# Fitting a Nanobody Loop to a Greasy and Charged Surface

How do you hold on to a surface that is oily in one place and charged in the next? That is the problem here. The site offers tryptophans and a few aliphatic side chains, which call for hydrophobic partners. Around them sit lysines, glutamates and an aspartate, which would rather keep company with water or with an opposite charge. A binder has to satisfy both.

The target is a DUF3892 domain-containing protein from Cellulomonas, and the sequence shown may be just one domain of it. The binder is a nanobody, a single antibody domain. Nothing here was measured in a laboratory: the structures and the effects on binding are all computational predictions.

Target: MSIRITHIRLSDGIRDHEHITDVRWTSREDHGEGVSSSAAVVKWIDKEGGRAFVGSNGTEQRVTTVHPAFGTAHLRTCADGSWTDNLLALDEF

Starting nanobody: QVQLVESGGGLVQPGGSLRLSCAASGSWFSLLEIGWYRQAPGEQRESVASMNDRGYIFYADSVKGRFTISRDNAKNTVALQMNSLKPEDTAVYYCHALRDRVFMDISYWGQGTQVTVSS

This is the structural model for those sequences.
Amino acid sequence: MSIRITHIRLSDGIRDHEHITDVRWTSREDHGEGVSSSAAVVKWIDKEGGRAFVGSNGTEQRVTTVHPAFGTAHLRTCADGSWTDNLLALDEF
Amino acid sequence: QVQLVESGGGLVQPGGSLRLSCAASGSWFSLLEIGWYRQAPGEQRESVASMNDRGYIFYADSVKGRFTISRDNAKNTVALQMNSLKPEDTAVYYCHALRDRVFMDISYWGQGTQVTVSS
């Protein structure tokens, strides 16, 4: 299963990756959809090999998990081996 | 891929009956929690009735004793028998399927069928 993340929810209105509490997503294989915590998506990617993306039609960037030594595990987009901020550009819900 | 198609909506007088049907496509239908939600104009979508994969059934208090959910795994269908209909039952009725996953639940929605109860 793979998903496209379309919206983010932020704690305290702070727009950074560690404050993304939940994401709204759609399945890329069918018409399924969901809202999941960032922690659930991190575990889904790490434990089940889930694939998540932001964007569409040749501008998709892969979402990866980040496990800092201090702080909360979170999601970021990545392109060509470098972090990108495409999750933070998404609309809030 | 899961697709949900509702049928059986329409116009009925108070005290009348309707039977809604939801046809589901997909090889894992028997693993779904399946049910019905409804939404009246200007209101939030609310759960009406559901049945999980173990056969446990939920009904909203407003429909208990009047509505009956049933499931046919051989036909991949779920039905809602609606008896003793009241004007407050007027809404668009949606078939909903939930596939539980360890980390991420997936929802599927039908397009809805209109039920109108008026004299």

Numbering simply runs along each chain, so it won't match the usual antibody schemes. Binder positions 100 to 108 lie in CDR3, the third hypervariable loop, which supplies most of the modelled interface. Phe103 and Met104 reach the target's Trp44 region, Arg101 and Ile106 lie near its Met1, and Ser107 and Tyr108 run along its Glu33 and Asp30. Each design below is compared with the template, meaning the best design so far.

## Asp100Ser

Effect on affinity, Asp100Ser: strongly beneficial, by prediction. Yet the contacts don't explain it. Neither the old aspartate nor the new serine makes a steady contact with the target. One cautious inference is charge: the substitution removes a negative charge from a loop that faces several acidic target residues. The template now carries Ser100.

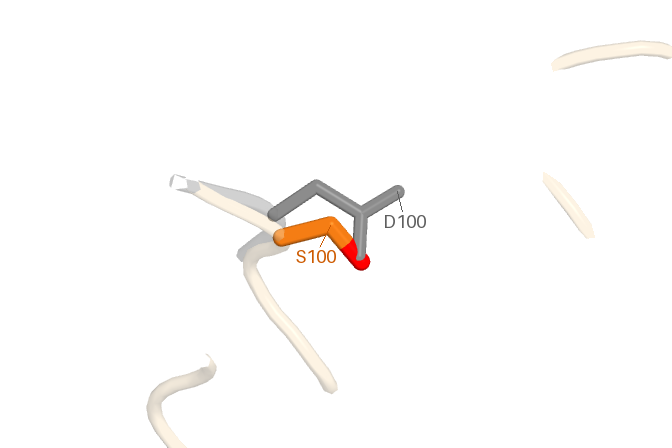
Close-up of Asp100Ser, with the old side chain in gray and the new one in orange; no residue of the target, which would be blue, is close enough to be drawn. These views use one predicted model apiece and draw its polar contacts as dashes; only those that persist from model to model count as bonds in the text.

## Phe103Leu/Tyr108Asn

Phe103Leu/Tyr108Asn may render the binder much less potent at binding the target than the template, according to the model. In the template, Phe103 lies against the target's Lys43, Trp44, Lys47 and Glu48, while Tyr108 hydrogen-bonds to Asp30 and also covers His31 and Gly32. With both replaced, the prediction no longer settles on a reliable placement. Both substitutions remove an aromatic ring, which may be the trouble, but this design can't say which loss matters more. The template is unchanged.

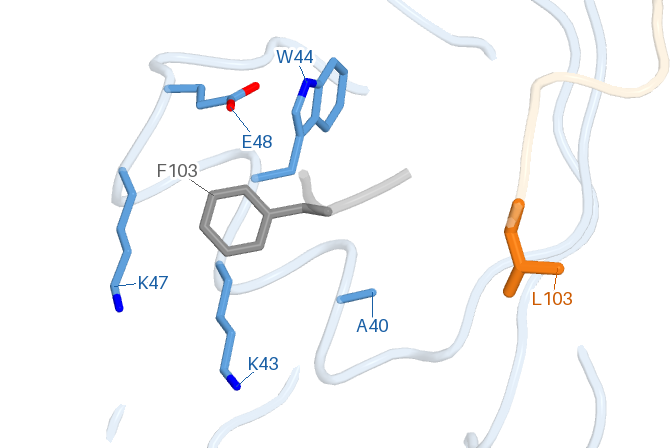
Close-up of Phe103Leu from this design, laid onto the template's pose, with the target's Ala40, Lys43, Trp44, Lys47 and Glu48.

## Ile106Phe/Tyr108Ile

With Ile106Phe/Tyr108Ile, the binder may well bind the target far less avidly, the computation suggests. Ile106 normally nestles against the target's Met1, Trp25 and Gly32, with Tyr108 next door on Asp30, His31 and Gly32. Now the interface can't be modelled with confidence. Isoleucine at 108 can't form the side-chain hydrogen bond that tyrosine can, and phenylalanine at 106 is bulkier than what it replaces. Either could contribute, and the pair leaves them tangled. We keep the template.

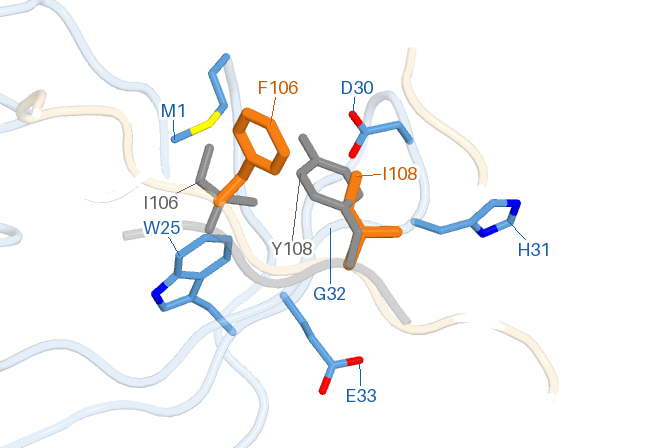
Close-up of Ile106Phe/Tyr108Ile, laid onto the template's pose, with the target's Met1, Trp25, Asp30, His31, Gly32 and Glu33.

## Met104Val/Ser107Glu

After Met104Val/Ser107Glu, the binder is expected to show a large loss in affinity relative to the template. Met104 fills a hydrophobic spot formed by the target's Trp25, Val41 and Trp44. Ser107 sits on the target's Glu33, and the two backbones are hydrogen-bonded. Neither set of contacts survives in a trustworthy model. Glutamate brings a negative charge up to Glu33, a plausible source of repulsion, though the smaller valine may share the blame. This pair is dropped.

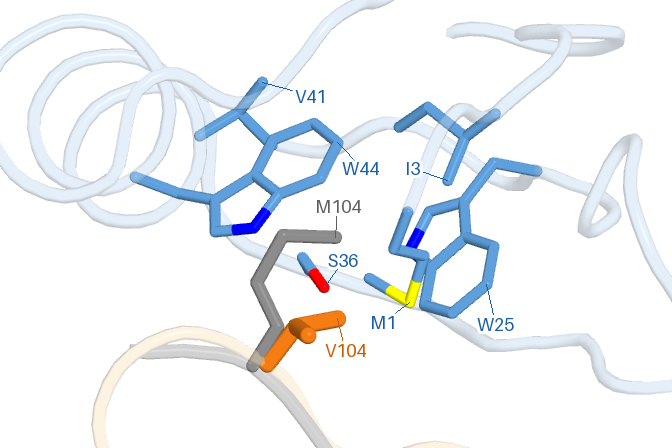
Close-up of Met104Val from this design, laid onto the template's pose, with the target's Met1, Ile3, Trp25, Ser36, Val41 and Trp44.

## Ile106Phe/Ser107Asp

Outcome of Ile106Phe/Ser107Asp: predicted to destabilize the complex with the target severely. The template's Ile106 contacts with the target's Met1, Trp25 and Gly32, and Ser107's pairing with Glu33, give way to an uncertain arrangement. Aspartate, like glutamate before it, sets negative against negative at Glu33. But Ile106Phe has now appeared in two poor designs, each time with a partner, so its own effect remains open. The template stands.

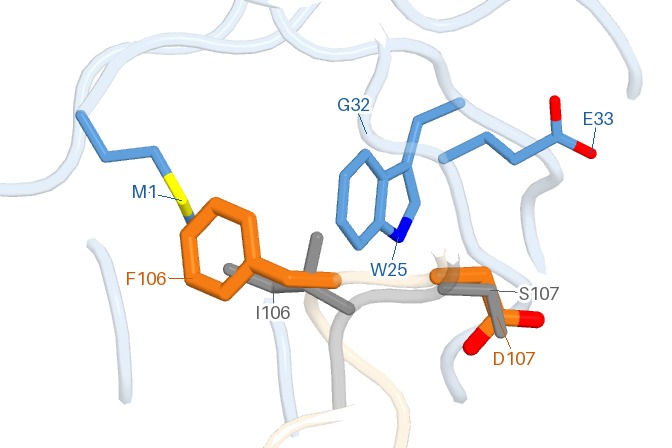
Close-up of Ile106Phe/Ser107Asp, laid onto the template's pose, with the target's Met1, Trp25, Gly32 and Glu33.

## Val102Pro/Phe103Arg

Checked Val102Pro/Phe103Arg in silico; looks like a severe binder downgrade. Val102 makes only a light contact with the target's Glu48, so there is little to lose there directly. Phe103 is a much larger contributor, lying across Lys43, Trp44, Lys47 and Glu48. Arginine puts a positive charge beside two lysines, which probably hurts. Proline also restricts the backbone, so the fault can't be assigned to one substitution. No convincing interface is modelled, and the template carries on as before.

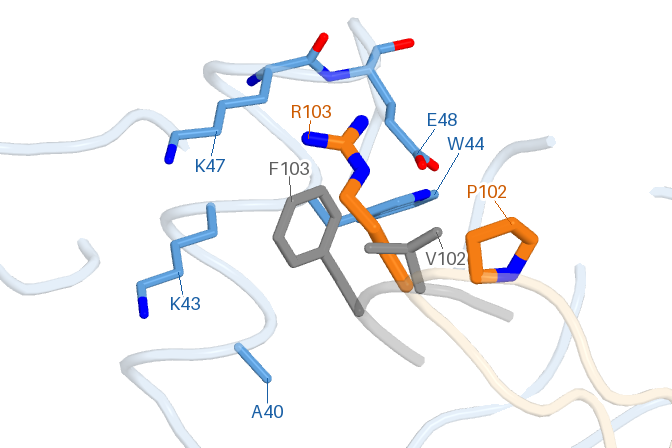
Close-up of Val102Pro/Phe103Arg, laid onto the template's pose, with the target's Ala40, Lys43, Trp44, Lys47 and Glu48.

## Ile106Ala/Ser107Ala

Effect on affinity, Ile106Ala/Ser107Ala: strongly detrimental, as predicted. Ile106 covers parts of the target's Met1, Trp25 and Gly32, and alanine has much less hydrophobic surface to offer them. Ser107 meets Glu33 partly through its backbone, which alanine also has. It's tempting, then, to suspect position 106, but the pair alone doesn't prove it. The model loses its confident placement, and the template is retained.

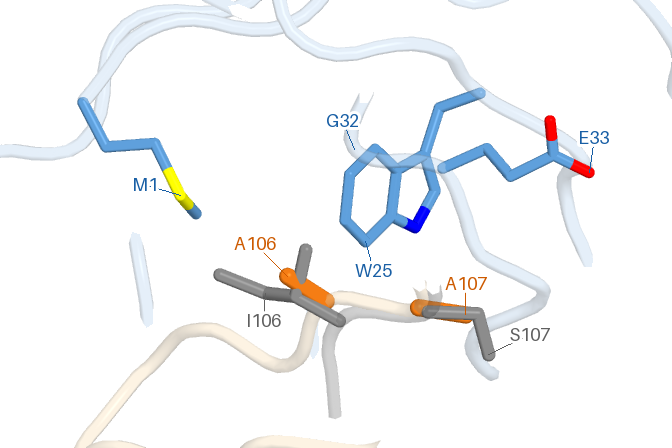
Close-up of Ile106Ala/Ser107Ala, laid onto the template's pose, with the target's Met1, Trp25, Gly32 and Glu33.

## Ile106Glu/Ser107Ile

Ile106Glu/Ser107Ile may render the binder far less potent at binding the target than the template, on the computed evidence. Here the greasy side chain moves one position along, and a charge takes its place. Glutamate at 106 would have to put that charge against the target's Met1 and Trp25, a poor match in polarity. Isoleucine at 107 also changes the neighbor of Glu33, so the damage can't be divided between them. Again the binding pose is unreliable, and nothing is carried forward.

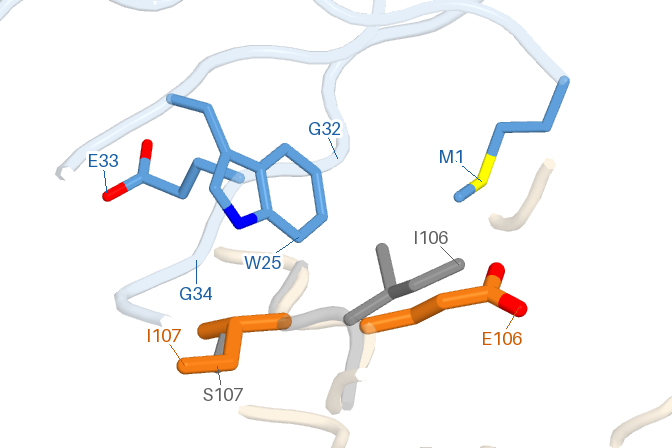
Close-up of Ile106Glu/Ser107Ile, laid onto the template's pose, with the target's Met1, Trp25, Gly32, Glu33 and Gly34.

## Tyr108Arg

With Tyr108Arg, the binder may well bind the target much less avidly, the model indicates. This is a single substitution, so the predicted effect belongs to position 108. Tyr108 hydrogen-bonds to the target's Asp30 and packs along Asp30, His31 and Gly32. Arginine could in principle be attracted to Asp30, but the model finds no dependable pose for it. The likely inference is that charge doesn't replace what the aromatic ring provides. Tyr108 stays in the template.

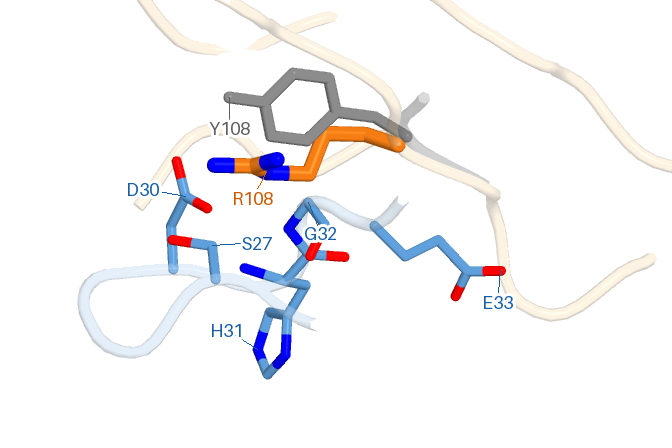
Close-up of Tyr108Arg, laid onto the template's pose, with the target's Ser27, Asp30, His31, Gly32 and Glu33.

## Met104Asn/Ser107Asn

After Met104Asn/Ser107Asn, the binder is predicted to show a large loss in affinity relative to the template. Met104 occupies the hydrophobic spot between the target's Trp25, Val41 and Trp44, where a polar asparagine is an unlikely fit. At 107, asparagine is a milder change beside Glu33. Polarity makes position 104 the natural suspect, but the two arrive together and the interface is no longer resolved. Both are set aside.

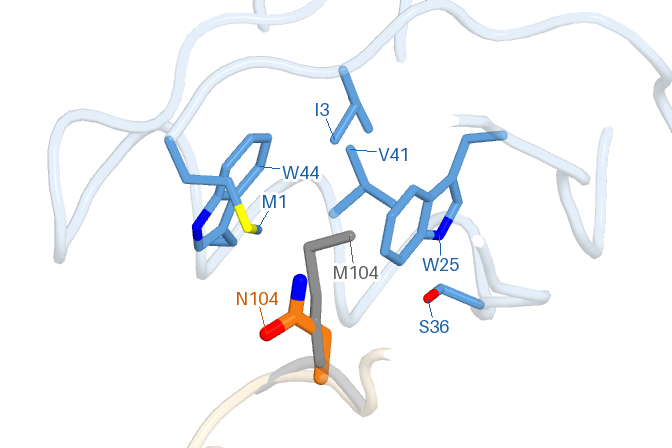
Close-up of Met104Asn from this design, laid onto the template's pose, with the target's Met1, Ile3, Trp25, Ser36, Val41 and Trp44.

## Ser107Lys/Tyr108Gln

Outcome of Ser107Lys/Tyr108Gln: predicted to destabilize the complex with the target badly. On paper, lysine at 107 could be drawn to the target's Glu33. But glutamine at 108 gives up the ring that covers Asp30, His31 and Gly32, and that loss may outweigh any attraction. The model offers no firm pose that would test the idea. The template remains in place.

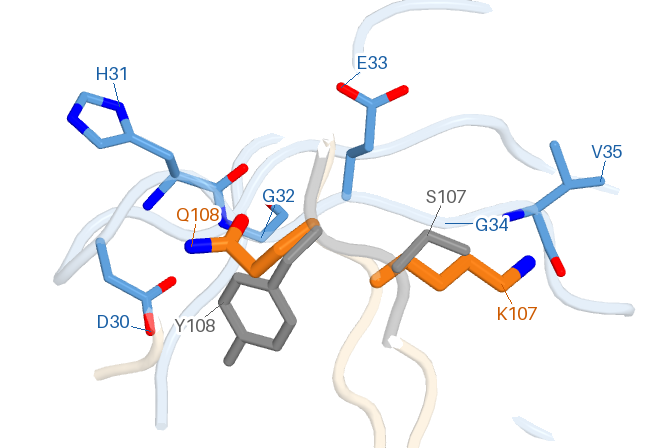
Close-up of Ser107Lys/Tyr108Gln, laid onto the template's pose, with the target's Asp30, His31, Gly32, Glu33, Gly34 and Val35.

## Ser107Arg/Tyr108Asn

Checked Ser107Arg/Tyr108Asn in silico; looks like a major binder downgrade. The logic resembles the previous design: a positive charge near the target's Glu33, and a small polar side chain where Tyr108 met Asp30, His31 and Gly32. Once more the complex isn't confidently placed. Loss of the aromatic ring is a reasonable explanation, although arginine's size could matter too. We return to the template.

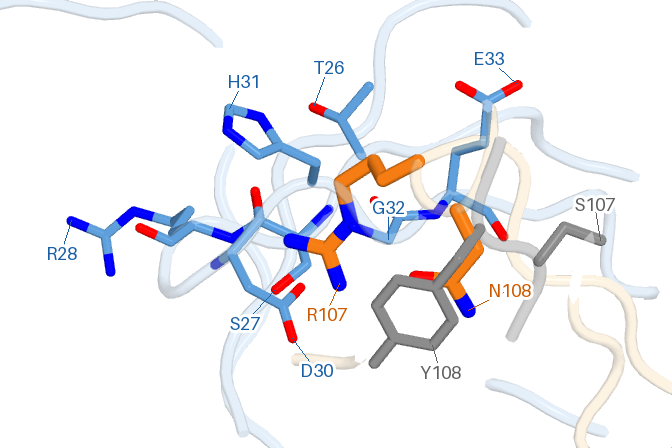
Close-up of Ser107Arg/Tyr108Asn, laid onto the template's pose, with the target's Thr26, Ser27, Arg28, Asp30, His31, Gly32 and Glu33.

## Arg101Tyr/Asp105Trp

Effect on affinity, Arg101Tyr/Asp105Trp: detrimental, the prediction says. This time the pose can be read. Arg101's salt bridge with the target's Glu48 disappears, and Tyr101 packs against Met1 and Trp44 instead. Trp105 is no better engaged than Asp105 was, just grazing Trp25, Glu33 and Gly34. Val102 gains contact with Glu48 while Phe103 loses it. Perhaps the new packing doesn't repay the lost charge pairing, though the large tryptophan may also carry a cost. The template keeps Arg101 and Asp105.

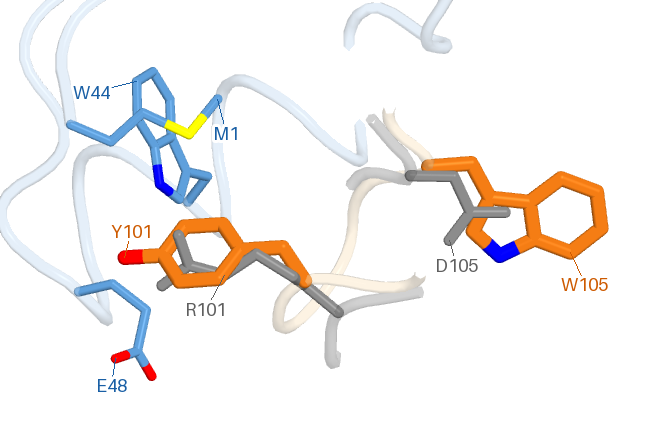
Close-up of Arg101Tyr/Asp105Trp, with the target's Met1, Trp44 and Glu48.

## Ser107Ala/Tyr108Trp

Ser107Ala/Tyr108Trp may render the binder about as potent at binding the target as the template, by computation. Ala107 keeps the backbone hydrogen bond with the target's Glu33 but loses the side-chain packing. Trp108 keeps the hydrogen bond to Asp30 and the packing on Asp30 and Gly32, but not on His31. Elsewhere, Gln1 gains contact with Glu29, the backbone of Val2 hydrogen-bonds to Asp30, and Ile106 loses Met1. Gains and losses seem to balance. Tryptophan is aromatic too, which may be why it's tolerated at 108. With no improvement, the pair isn't adopted.

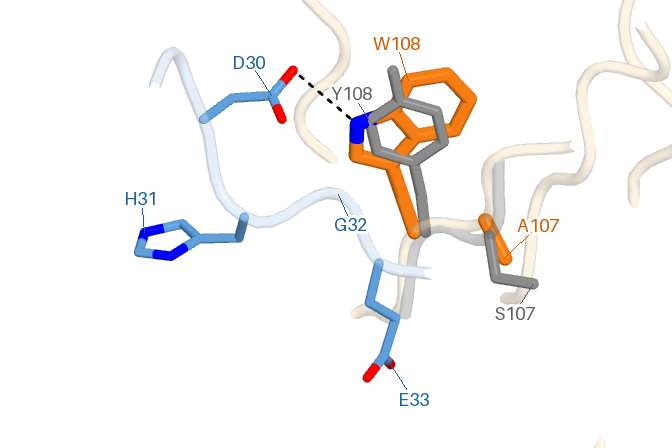
Close-up of Ser107Ala/Tyr108Trp, with the target's Asp30, His31, Gly32 and Glu33.

## Phe103Tyr/Met104Leu

With Phe103Tyr/Met104Leu, the binder may well bind the target more avidly, the model predicts. The listed contacts are identical: Tyr103 still meets the target's Lys43, Trp44, Lys47 and Glu48, and Leu104 still meets Trp25, Val41 and Trp44. So they don't explain the gain. Tyrosine does keep the ring while adding a polar hydroxyl, which may suit a patch that mixes tryptophan with charge. The two substitutions can't be credited separately, and both enter the template.

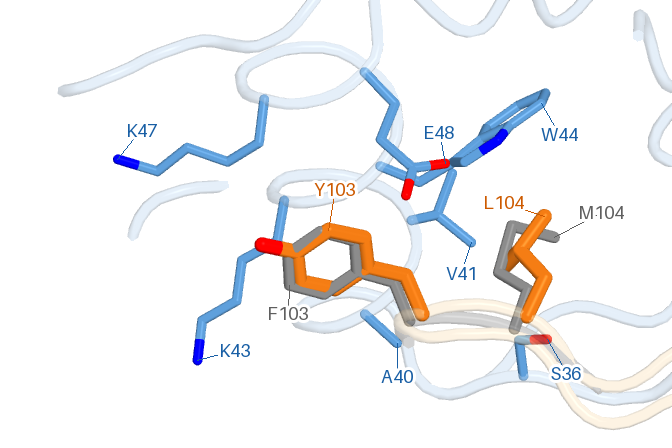
Close-up of Phe103Tyr/Met104Leu, with the target's Ser36, Ala40, Val41, Lys43, Trp44, Lys47 and Glu48.

## Ser107Asn

After Ser107Asn, the binder is expected to show rough parity in affinity with the template. Asn107 keeps the backbone pairing and the packing on the target's Glu33, and its side chain adds a hydrogen bond to the Glu33 backbone. An extra hydrogen bond sounds like a sure gain, but polar groups must give up water to form one, and that may cancel the benefit. The result also makes Met104Asn the likelier culprit in the earlier double asparagine design, although the template has changed since. Ser107 stays.

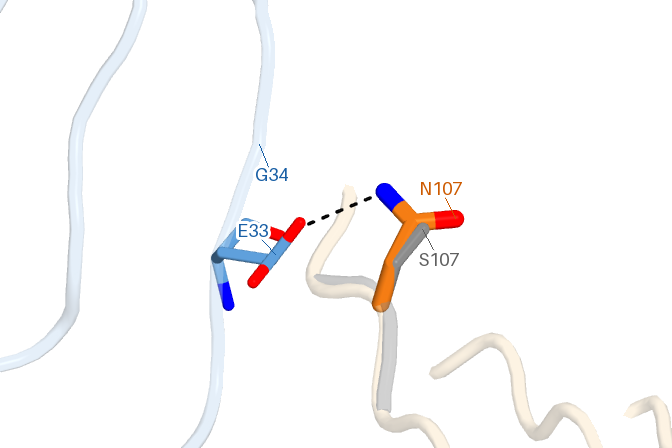
Close-up of Ser107Asn, with the target's Glu33 and Gly34.

## Arg101Met/Ile106Val

Outcome of Arg101Met/Ile106Val: predicted to stabilize the complex with the target. In the current template, Arg101 makes only slight contact with the target's Met1 and Glu48, so there is less to lose than before. Met101 packs against Met1, a sensible match of two hydrophobic side chains. Val106 retains all of Ile106's partners: Met1, Trp25 and Gly32. The gain belongs to the pair, and both substitutions are carried forward.

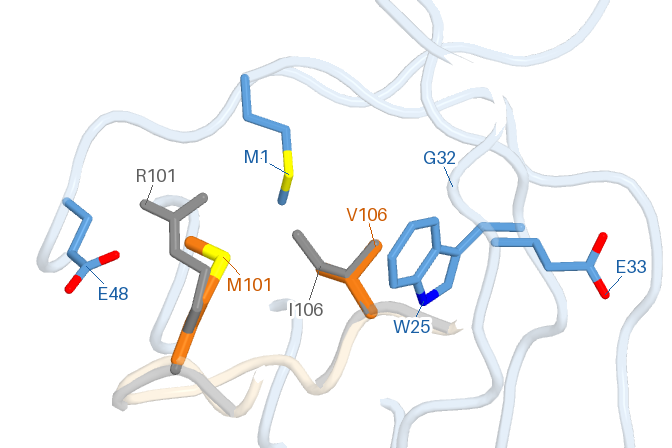
Close-up of Arg101Met/Ile106Val, with the target's Met1, Trp25, Gly32, Glu33 and Glu48.

## The design that comes out on top

This last template is the best overall. It combines Asp100Ser, Arg101Met, Phe103Tyr, Met104Leu and Ile106Val, and is predicted to bind far better than the starting nanobody, with a confidently modelled interface.

Final nanobody: QVQLVESGGGLVQPGGSLRLSCAASGSWFSLLEIGWYRQAPGEQRESVASMNDRGYIFYADSVKGRFTISRDNAKNTVALQMNSLKPEDTAVYYCHALRSMVYLDVSYWGQGTQVTVSS

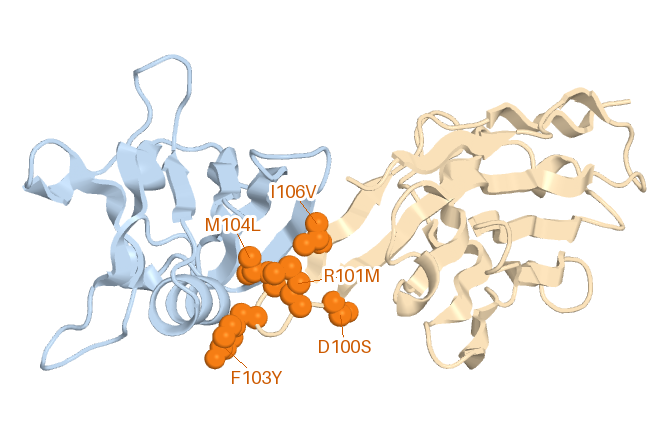
The whole final complex, with the target in pale blue, the binder in pale orange, and the side chains that differ from the start as orange spheres.

## What this target wants from a binder

The predictions favor a CDR3 that changes character along its length. At 103 they favor an aromatic side chain against the target's Trp44, Lys43, Lys47 and Glu48; leucine and arginine both appear in failed pairs. At 104, methionine or leucine suits the pocket of Trp25, Val41 and Trp44, while valine and asparagine come up only in poor combinations.

At 106, a mid-sized aliphatic side chain, isoleucine or valine, fits beside Met1, Trp25 and Gly32. Alanine, phenylalanine and glutamate all fare badly there, though always with a partner. Position 108 gives the clearest warning: arginine fails alone, and the other non-aromatic choices fail in pairs. Tyrosine works, and tryptophan is tolerated alongside Ser107Ala.

Position 107 rests on its backbone pairing with Glu33. Serine and asparagine serve about equally well, and alanine is acceptable next to Trp108. Acidic side chains are best avoided so close to Glu33, and basic ones have shown no benefit, but none of these was tried alone. At 101, methionine is favored in the final setting, whereas tyrosine did worse in an earlier one. At 100, serine is strongly preferred to aspartate, for reasons the contacts don't reveal.

The broader lesson is to match hydrophobic with hydrophobic, keep the ring over Asp30, and not assume that an added charge or hydrogen bond will pay for itself.